# Side-chain replacements in a nanobody against a KTSC domain-containing protein

The target is a KTSC domain-containing protein from Alphaproteobacteria.

Target sequence: MKRDYEITRSNWNGIEIEIRWNRNYLVYDDQTHMAHLEVLSVKPDRAPLPITETGYKSHFTHVSTVEGYDSPEAFVEAWLDHASYAPAWREAQSAKAQLSLF

Starting nanobody, numbered sequentially along the chain: EVQLLESGGGEVQPGGSLRLSCAASGFIFSEAPMSWYRQAPGKQREWVSTINNLGRTAYAESVKGRFTISRDNAKNTLYLQMSSLRAEDTAVYYCAKLRVDDDTTPDNEEGLFYWGQGTLVTVKP

The predicted pose of the binder on its target:
């Protein structure tokens, strides 16, 4: 297996995240790919995200799922945006905004 | 909880054959990619072979043509048929299950897997 990760940074809703992408985590003999994506909150360190309460997510997927987007960053931003509609996430963000008035 | 139990290791002459088994429980076996790794004394654990849920396979170059990975989803069992064994195949062989969509940060690549306890294969000089 190759350990060649493309590492980038993005800012999602004020949270700086690190994105690690390896499109060739495992290449099967028939040339299909299993890819690996890691998402980590770095500022604030380990801040929760809509996809992970711990601030870290390891995700194995088909390469075509991510490469259908302009970049791994674009895929992750879309994933976070979609997941952010969950009621539990919205409730947590509303409570945080109320606390900032003090 | 994920449990993996390897068996079938032993001593064999060069050129011989062995079949390793891994009994799996605590997850939906038929949906998971499964792997064999091995670790020779004093060496890093190295990948041997992987089979996915659709039966697609991949092999390390050092074992291509000699080892065959297979699975029996009805028995929740992973297999490794080894033939044309060589002294350099001597190692502890591990069954491994990938941690898919996991929130636990790994310290290293080994942290991406659940591991069995291993089974020793010794190819006599």
């Amino acid at each position: 297996m190759k350990r060649d990760y493309e590492i980038t940074r993005s800012n999602w809703n004020g949270i700086e995240i690190e994105i690690r992408w390896n499109r060739n985590y495992l290449v099967y003999d028939d040339q299909t790919h299993m890819a690996h994506l890691e998402v980590l909150s770095v500022k604030p360190d380990r801040a929760p995200l809509p996809i992970t309460e711990t601030g870290y997510k390891s995700h194995f997927t088909h390469v075509s799922t991510v490469e259908g987007y302009d970049s791994p960053e674009a895929f992750v931003e879309a994933w976070l945006d979609h997941a952010s509609y969950a009621p539990a996430w919205r409730e947590a963000q509303s409570a945080k905004a109320q606390l900032s008035l003090f | 909880e994920v449990q993996l139990l390897e068996s079938g290791g032993g001593e064999v002459q060069p050129g011989g054959s062995l079949r390793l088994s891994c009994a799996a429980s605590g997850f939906i076996f038929s949906e998971a990619p499964m792997s064999w790794y091995r670790q020779a004394p004093g060496k890093q654990r190295e990948w041997v072979s992987t089979i996915n849920n659709l039966g697609r396979t991949a092999y390390a170059e050092s074992v291509k043509g000699r080892f065959t990975i297979s699975r029996d989803n009805a028995k929740n069992t992973l297999y490794l048929q080894m033939s044309s064994l060589r002294a350099e195949d001597t190692a502890v062989y591990y069954c491994a299950k990938l941690r898919v969509d996991d929130d636990t940060t790994p310290d290293n690549e080994e942290g991406l897997f659940y591991w069995g306890q291993g089974t020793l294969v010794t190819v006599k000089p």

All structures and effects on binding described here are computed predictions, and none has been measured in an experiment.

## N52M

N52, in the binder's CDR2, rests against the ring of target Y28. This design replaces its small polar amide with the longer, nonpolar side chain of methionine.

The predicted effect is strongly negative, and the starting nanobody remains the parent sequence, the best design so far and the basis for the next. The variant cannot be placed reliably on the target, so there are no new contacts to interpret. One possibility is that the space beside Y28 suits a compact side chain.

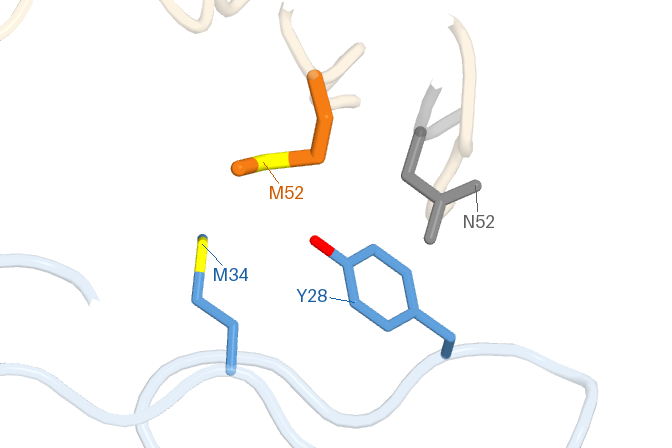
N52M beside target Y28 and M34, with the old side chain in gray, the new one in orange and target residues in blue. These views use one predicted model apiece and draw its polar contacts as dashes; the description keeps to bonds found in a majority of the models.

## N52R

The same asparagine next to target Y28 now becomes arginine, which is long and positively charged.

The modelled interface deteriorates, and N52 stays. R52 still lies against Y28, and contacts even appear elsewhere: binder P33 meets target M34, binder T57 gains a hydrogen bond to target D29, and the backbone of binder V100 bonds to that of target F60. These gains do not explain the outcome, although both replacements at 52 fit a preference for a short residue.

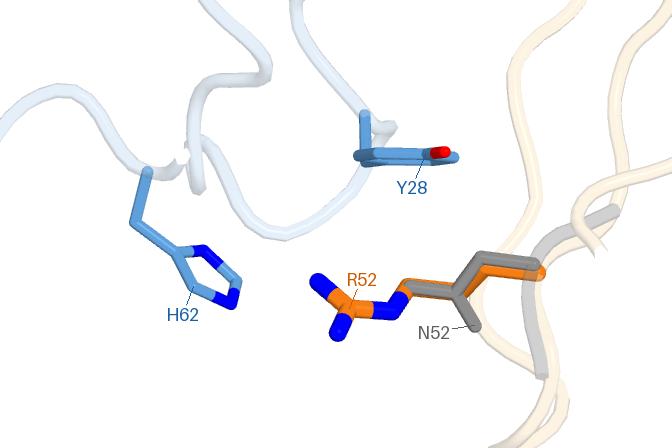
N52R with target Y28 and H62.

## D101I

D101, in the binder's CDR3, makes a hydrogen bond to target H59 and a main-chain hydrogen bond with target S58, both in a strand. It is replaced by isoleucine, which is branched and nonpolar.

The replacement is predicted to be harmful and is dropped. I101 keeps the main-chain bond and leans on target Y56 and S58, but the bond to H59 disappears. So do the backbone bonds from binder D102 to target S58 and from binder D103 to target T54. The added nonpolar contact probably cannot repay the loss of these polar links.

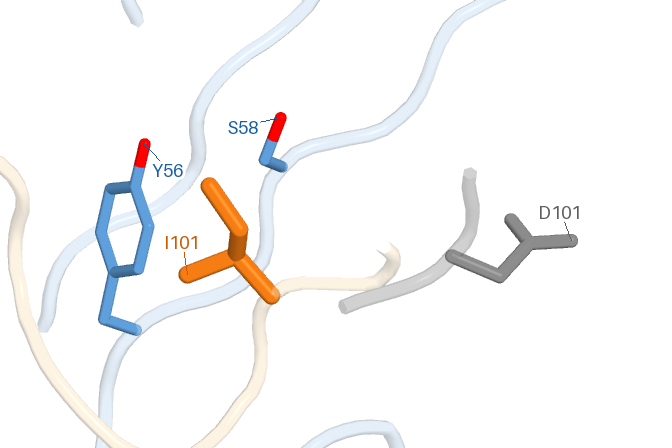
D101I with target Y56 and S58, the old binder superimposed on the new pose.

## D101P

Here proline takes the place of binder D101, the partner of target S58 and H59.

The modelled interface deteriorates sharply, leaving the parent sequence unchanged. No trustworthy arrangement of the complex emerges, so any reason must come from general chemistry. Proline has neither a backbone NH nor a polar side chain, and it may be unable to reproduce the way aspartate bonds to the target strand.

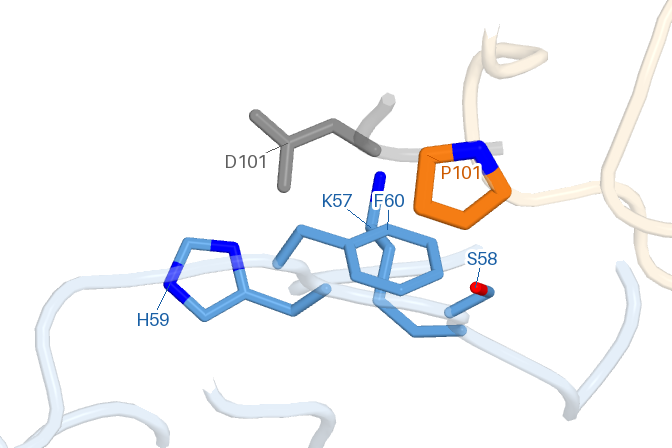
D101P laid onto the earlier design's pose, with target K57, S58, H59 and F60.

## D102L

Binder D102 forms a backbone hydrogen bond with the backbone of target S58. Leucine replaces it, keeping a similar branched shape while removing the charge.

The predicted effect is positive, and D102L enters the parent sequence. L102 itself only grazes target Y56 and S58, and much of the change lies further along CDR3. Binder D103 gains a backbone hydrogen bond to target R46 and contact with target T54, and binder T105 bonds to target R20, while binder P106 leaves target Y56. Leucine therefore seems to act indirectly, perhaps by changing how the loop settles or by easing repulsion within a run of three aspartates.

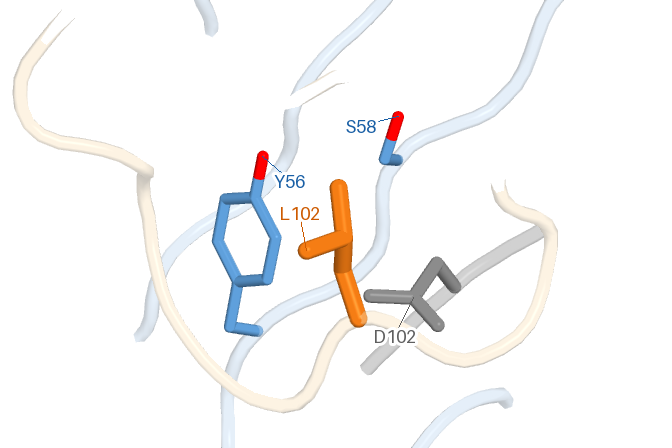
D102L with target Y56 and S58, the old binder superimposed on the new pose.

## V100P

V100, in the binder's CDR3, has no consistent contact with the target. This design puts proline there.

The modelled interface improves, so V100P is carried forward with D102L. The backbone of P100 now hydrogen-bonds to that of target F60. Binder D101 and L102 bond to target H59 and the S58 backbone, respectively, and binder D103 settles against target K57. In exchange, D103 gives up its recent contacts with R46 and T54, and binder R56 loses a hydrogen bond to target T32. A plausible reading is that proline favors a loop shape that lines up with the target strand. Note that the same residue is predicted to be very harmful just one position later.

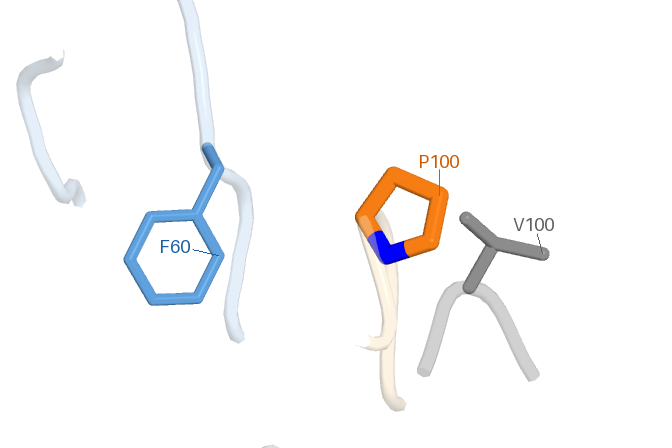
V100P with target F60, the old binder superimposed on the new pose.

## T105P

Further along CDR3, binder T105 hydrogen-bonds to target R46 and sits against target Y56. It is exchanged for proline.

The replacement is predicted to be harmless but brings no advantage, and the parent sequence keeps threonine. P105 lies against both R46 and Y56 without the hydrogen bond. Either that bond contributes little, or contact with the proline ring makes up for it.

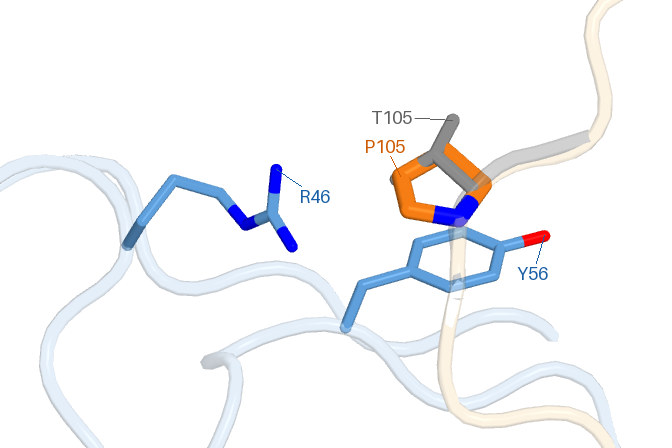
T105P with target R46 and Y56.

## P100N

Binder P100, whose main chain bonds to that of target F60, becomes the more flexible, polar asparagine.

The predicted effect is negative, and proline is retained. N100 makes no lasting contact with the target, and binder D103 no longer rests against target K57. Like valine in the preceding parent sequence, asparagine misses the bond to F60, which suggests that this position matters through where it places the backbone.

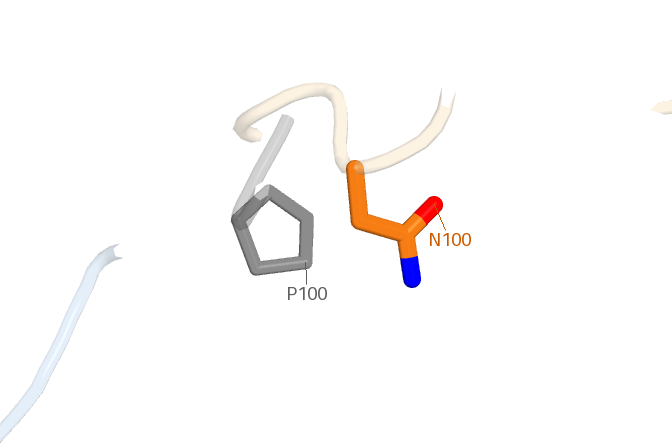
P100N, with the old binder superimposed on the new pose and no target residue near enough to draw.

## L102N

In the parent sequence, binder L102 shares a backbone hydrogen bond with target S58. Its replacement is asparagine, similar in outline but polar.

This is predicted to be very harmful, and leucine stays. The S58 bond survives, and salt bridges appear from binder D101 to target K57 and from binder D107 to target R20. However, binder P100 loses its bond to target F60, binder D103 its close fit against K57, and binder T105 its bond to target R46. The new charge pairs apparently do not compensate for a loop that lies less well along the strand.

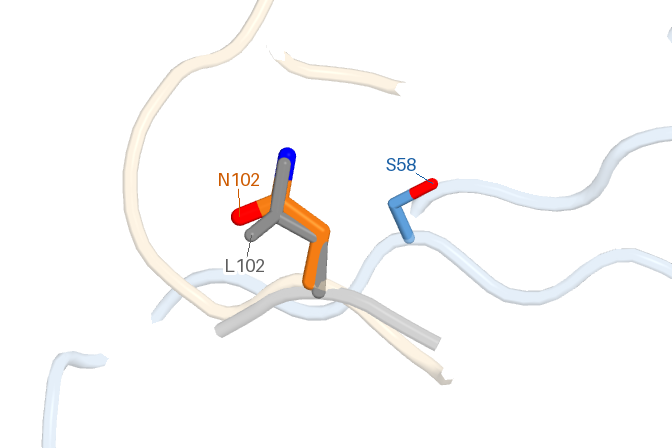
L102N with target S58.

## L102Y

Tyrosine now substitutes for binder L102, bringing a large aromatic ring to the position paired with target S58.

The predicted effect is strongly negative, and the design is set aside. Y102 keeps the backbone bond to S58, and binder D101 gains contact with target K57, but the bond between binder P100 and target F60 is again lost. Bulk alone does not seem to reproduce what leucine does for the neighboring backbone.

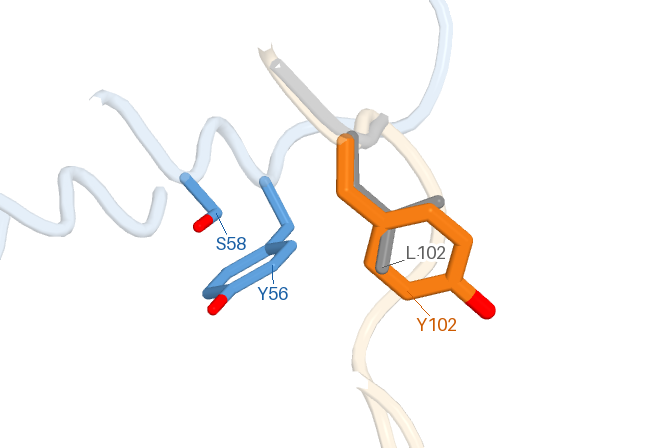
L102Y with target Y56 and S58.

## D101K

Binder D101 hydrogen-bonds to target H59. Replacing it with lysine lengthens the side chain and reverses its charge.

The modelled interface deteriorates severely, so D101 remains. The prediction gives no dependable placement for this variant. With isoleucine, proline and lysine all unfavorable, a reasonable inference is that the site prefers a short hydrogen-bond acceptor, though these designs do not show whether the negative charge is required.

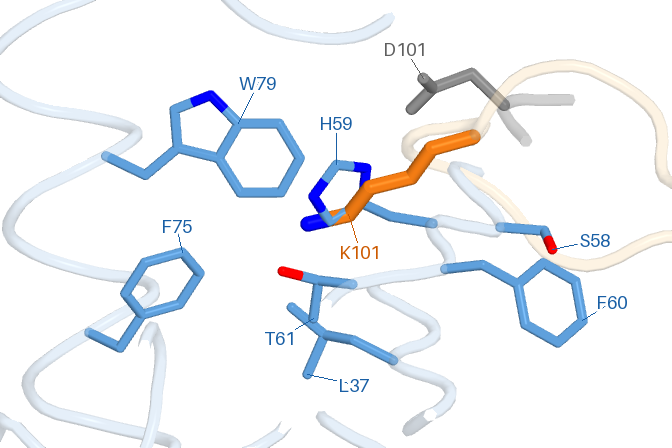
D101K laid onto the earlier design's pose, among target residues including S58, H59, F60 and W79.

## L102G

This design replaces binder L102 with glycine, removing the side chain from the residue whose backbone pairs with target S58.

The replacement is predicted to be highly harmful and is not kept. G102 makes only glancing contact with target Y56, K57 and S58. Binder P100 loses its bond to target F60, and binder D103 loses both its close contact and its salt bridge with K57. Glycine's flexibility may loosen this whole stretch of CDR3.

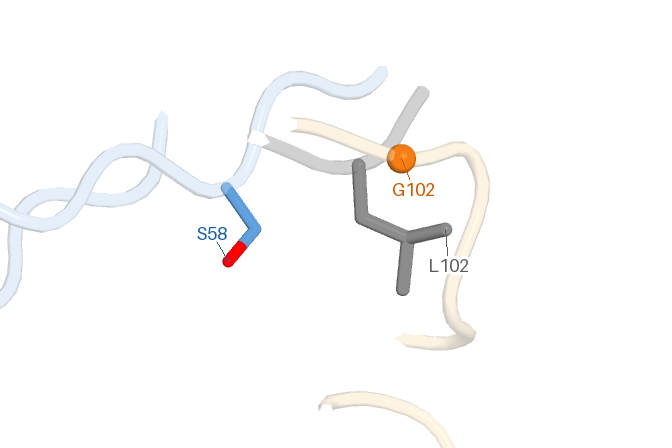
L102G with target S58.

## Y59F

Y59, in the binder's CDR2, only brushes target D29. Phenylalanine preserves its ring and removes its hydroxyl group.

The predicted effect is neutral, and the parent sequence retains tyrosine. F59 is just as marginal a neighbor of D29, while binder D103 ceases to lie against target K57. The hydroxyl appears to add little at this edge of the interface.

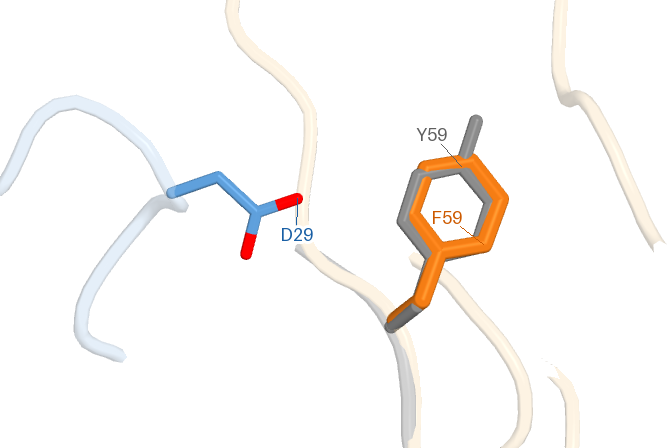
Y59F with target D29.

## P33T

P33, in the binder's CDR1, is in faint contact with target Y28. Threonine replaces it, supplying a backbone NH and a hydroxyl group.

The replacement is predicted to be helpful, and P33T joins V100P and D102L in the parent sequence. T33 hardly engages Y28 either, so its own contacts do not account for the gain. Elsewhere, binder R56 recovers its hydrogen bond to target T32, and binder E109 comes to rest against target Y25. A small adjustment in CDR1 may let the other two loops sit better.

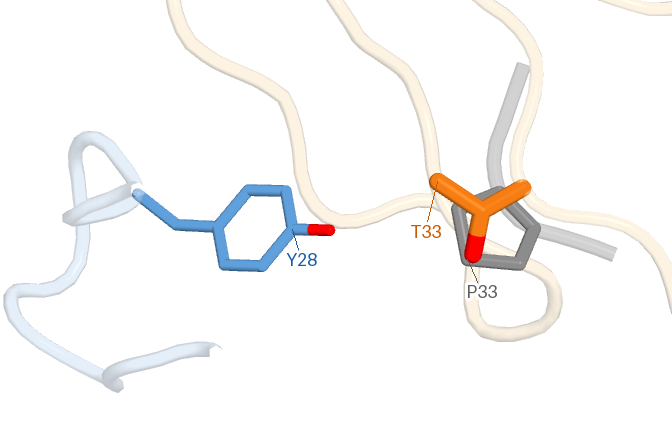
P33T with target Y28.

## L112E

Near the end of CDR3, binder L112 nestles against the rings of target H36 and F60. It is changed to negatively charged glutamate.

The modelled interface deteriorates, and leucine is kept. E112 forms a salt bridge with target R3 and a hydrogen bond to target Y25, and it still touches F60. The H36 contact goes, however, and binder E109 loses both its hydrogen bond and its close contact with Y25. The new carboxylate may compete with E109, and it probably pays a price for shedding water beside an aromatic surface.

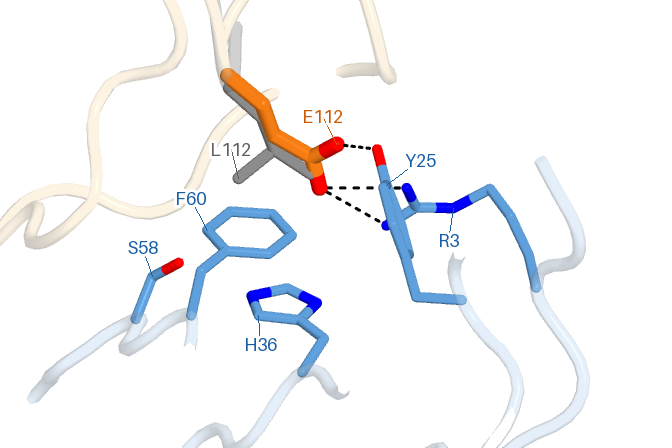
L112E with target R3, Y25, H36, S58 and F60.

## L102G alongside T33

Glycine again replaces binder L102, the backbone partner of target S58, this time in the parent sequence that carries T33.

Once more the predicted effect is strongly negative, and L102 stays. G102 now holds the S58 bond, binder D101 gains contact with target H59, and binder D107 forms a salt bridge with target R20. Yet binder P100 loses its bond to target F60, and binder T105 and E109 no longer lie against target Y56 and Y25, respectively. Every replacement of L102 has cost the F60 bond, which suggests that leucine supports the shape of the surrounding loop.

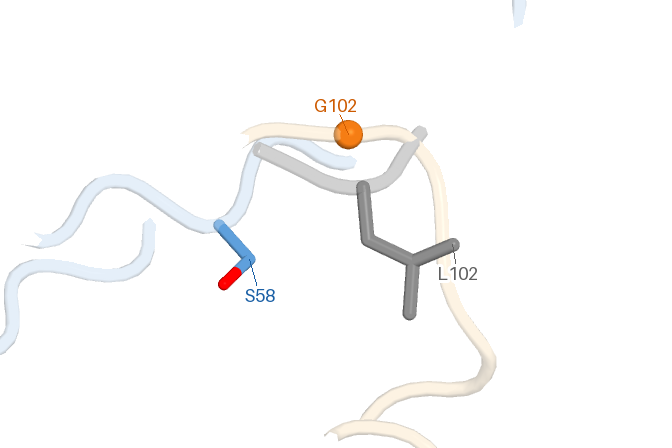
L102G in the binder carrying T33, with target S58.

## P100E

Binder P100, bonded through its backbone to target F60, is replaced by the long, acidic glutamate.

The modelled interface is essentially unchanged in quality, and the parent sequence keeps proline. E100 makes the same backbone bond with F60, so a rigid ring is apparently not essential. Across valine, proline, asparagine and glutamate, the favored residues are those that make this bond. The contacts do not reveal why glutamate manages it and asparagine does not.

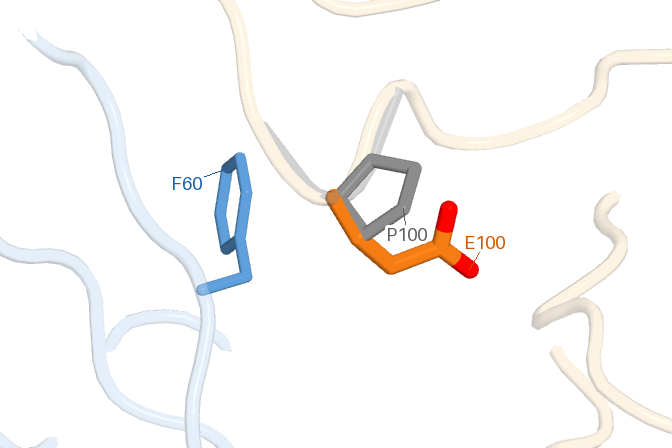
P100E with target F60.

## The resulting design

The best design overall carries P33T, V100P and D102L. Its modelled interface is greatly improved over that of the starting nanobody and is predicted with confidence.

Final sequence: EVQLLESGGGEVQPGGSLRLSCAASGFIFSEATMSWYRQAPGKQREWVSTINNLGRTAYAESVKGRFTISRDNAKNTLYLQMSSLRAEDTAVYYCAKLRPDLDTTPDNEEGLFYWGQGTLVTVKP

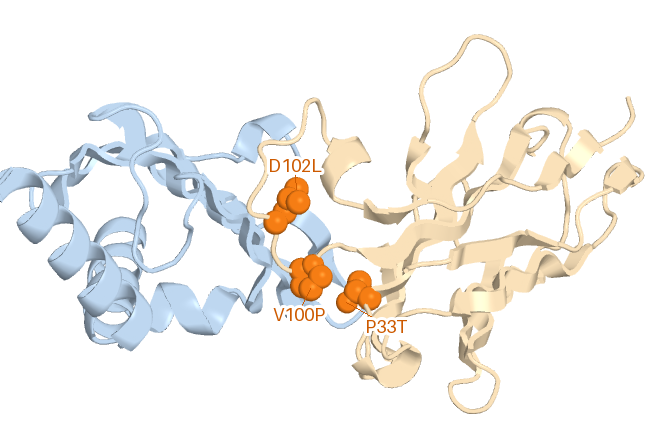
The whole final complex, with the target in pale blue, the binder in pale orange and the side chains that differ from the start as orange spheres.

## What this target wants from a binder

The predictions favor a CDR3 that runs along the target strand from Y56 to F60. Binder positions 100 and 102 make backbone hydrogen bonds with target F60 and S58. Proline or glutamate serves at 100, and leucine is the best residue tried at 102. Binder aspartates at 101 and 103 supply a hydrogen bond to target H59 and a salt bridge with target K57. Threonine or proline at binder position 105, together with P106, covers target Y56.

Around this strand, the favored design places nonpolar side chains against the target: binder L98 meets target M34 and F60, and binder L112 meets target H36 and F60. Binder E109 adds polar links to target K2 and Y25. A second patch centers on target L26 and Y28, covered by binder W47, T50, the compact N52 and A58. Beside it, binder R56 pairs with target D30 and T32, and binder T57 bonds to the backbone of target D29. Of the positions in this paragraph, only 52 and 112 are varied, so the other roles rest on modelled contacts alone.

At the binder's margins, the predictions prefer threonine to proline at 33 and accept tyrosine or phenylalanine at 59. They disfavor methionine or arginine at 52, valine or asparagine at 100, isoleucine, proline or lysine at 101, aspartate, asparagine, tyrosine or glycine at 102, and glutamate at 112. Extra salt bridges bring no predicted benefit in the designs that also give up backbone pairing or contact with the target's rings.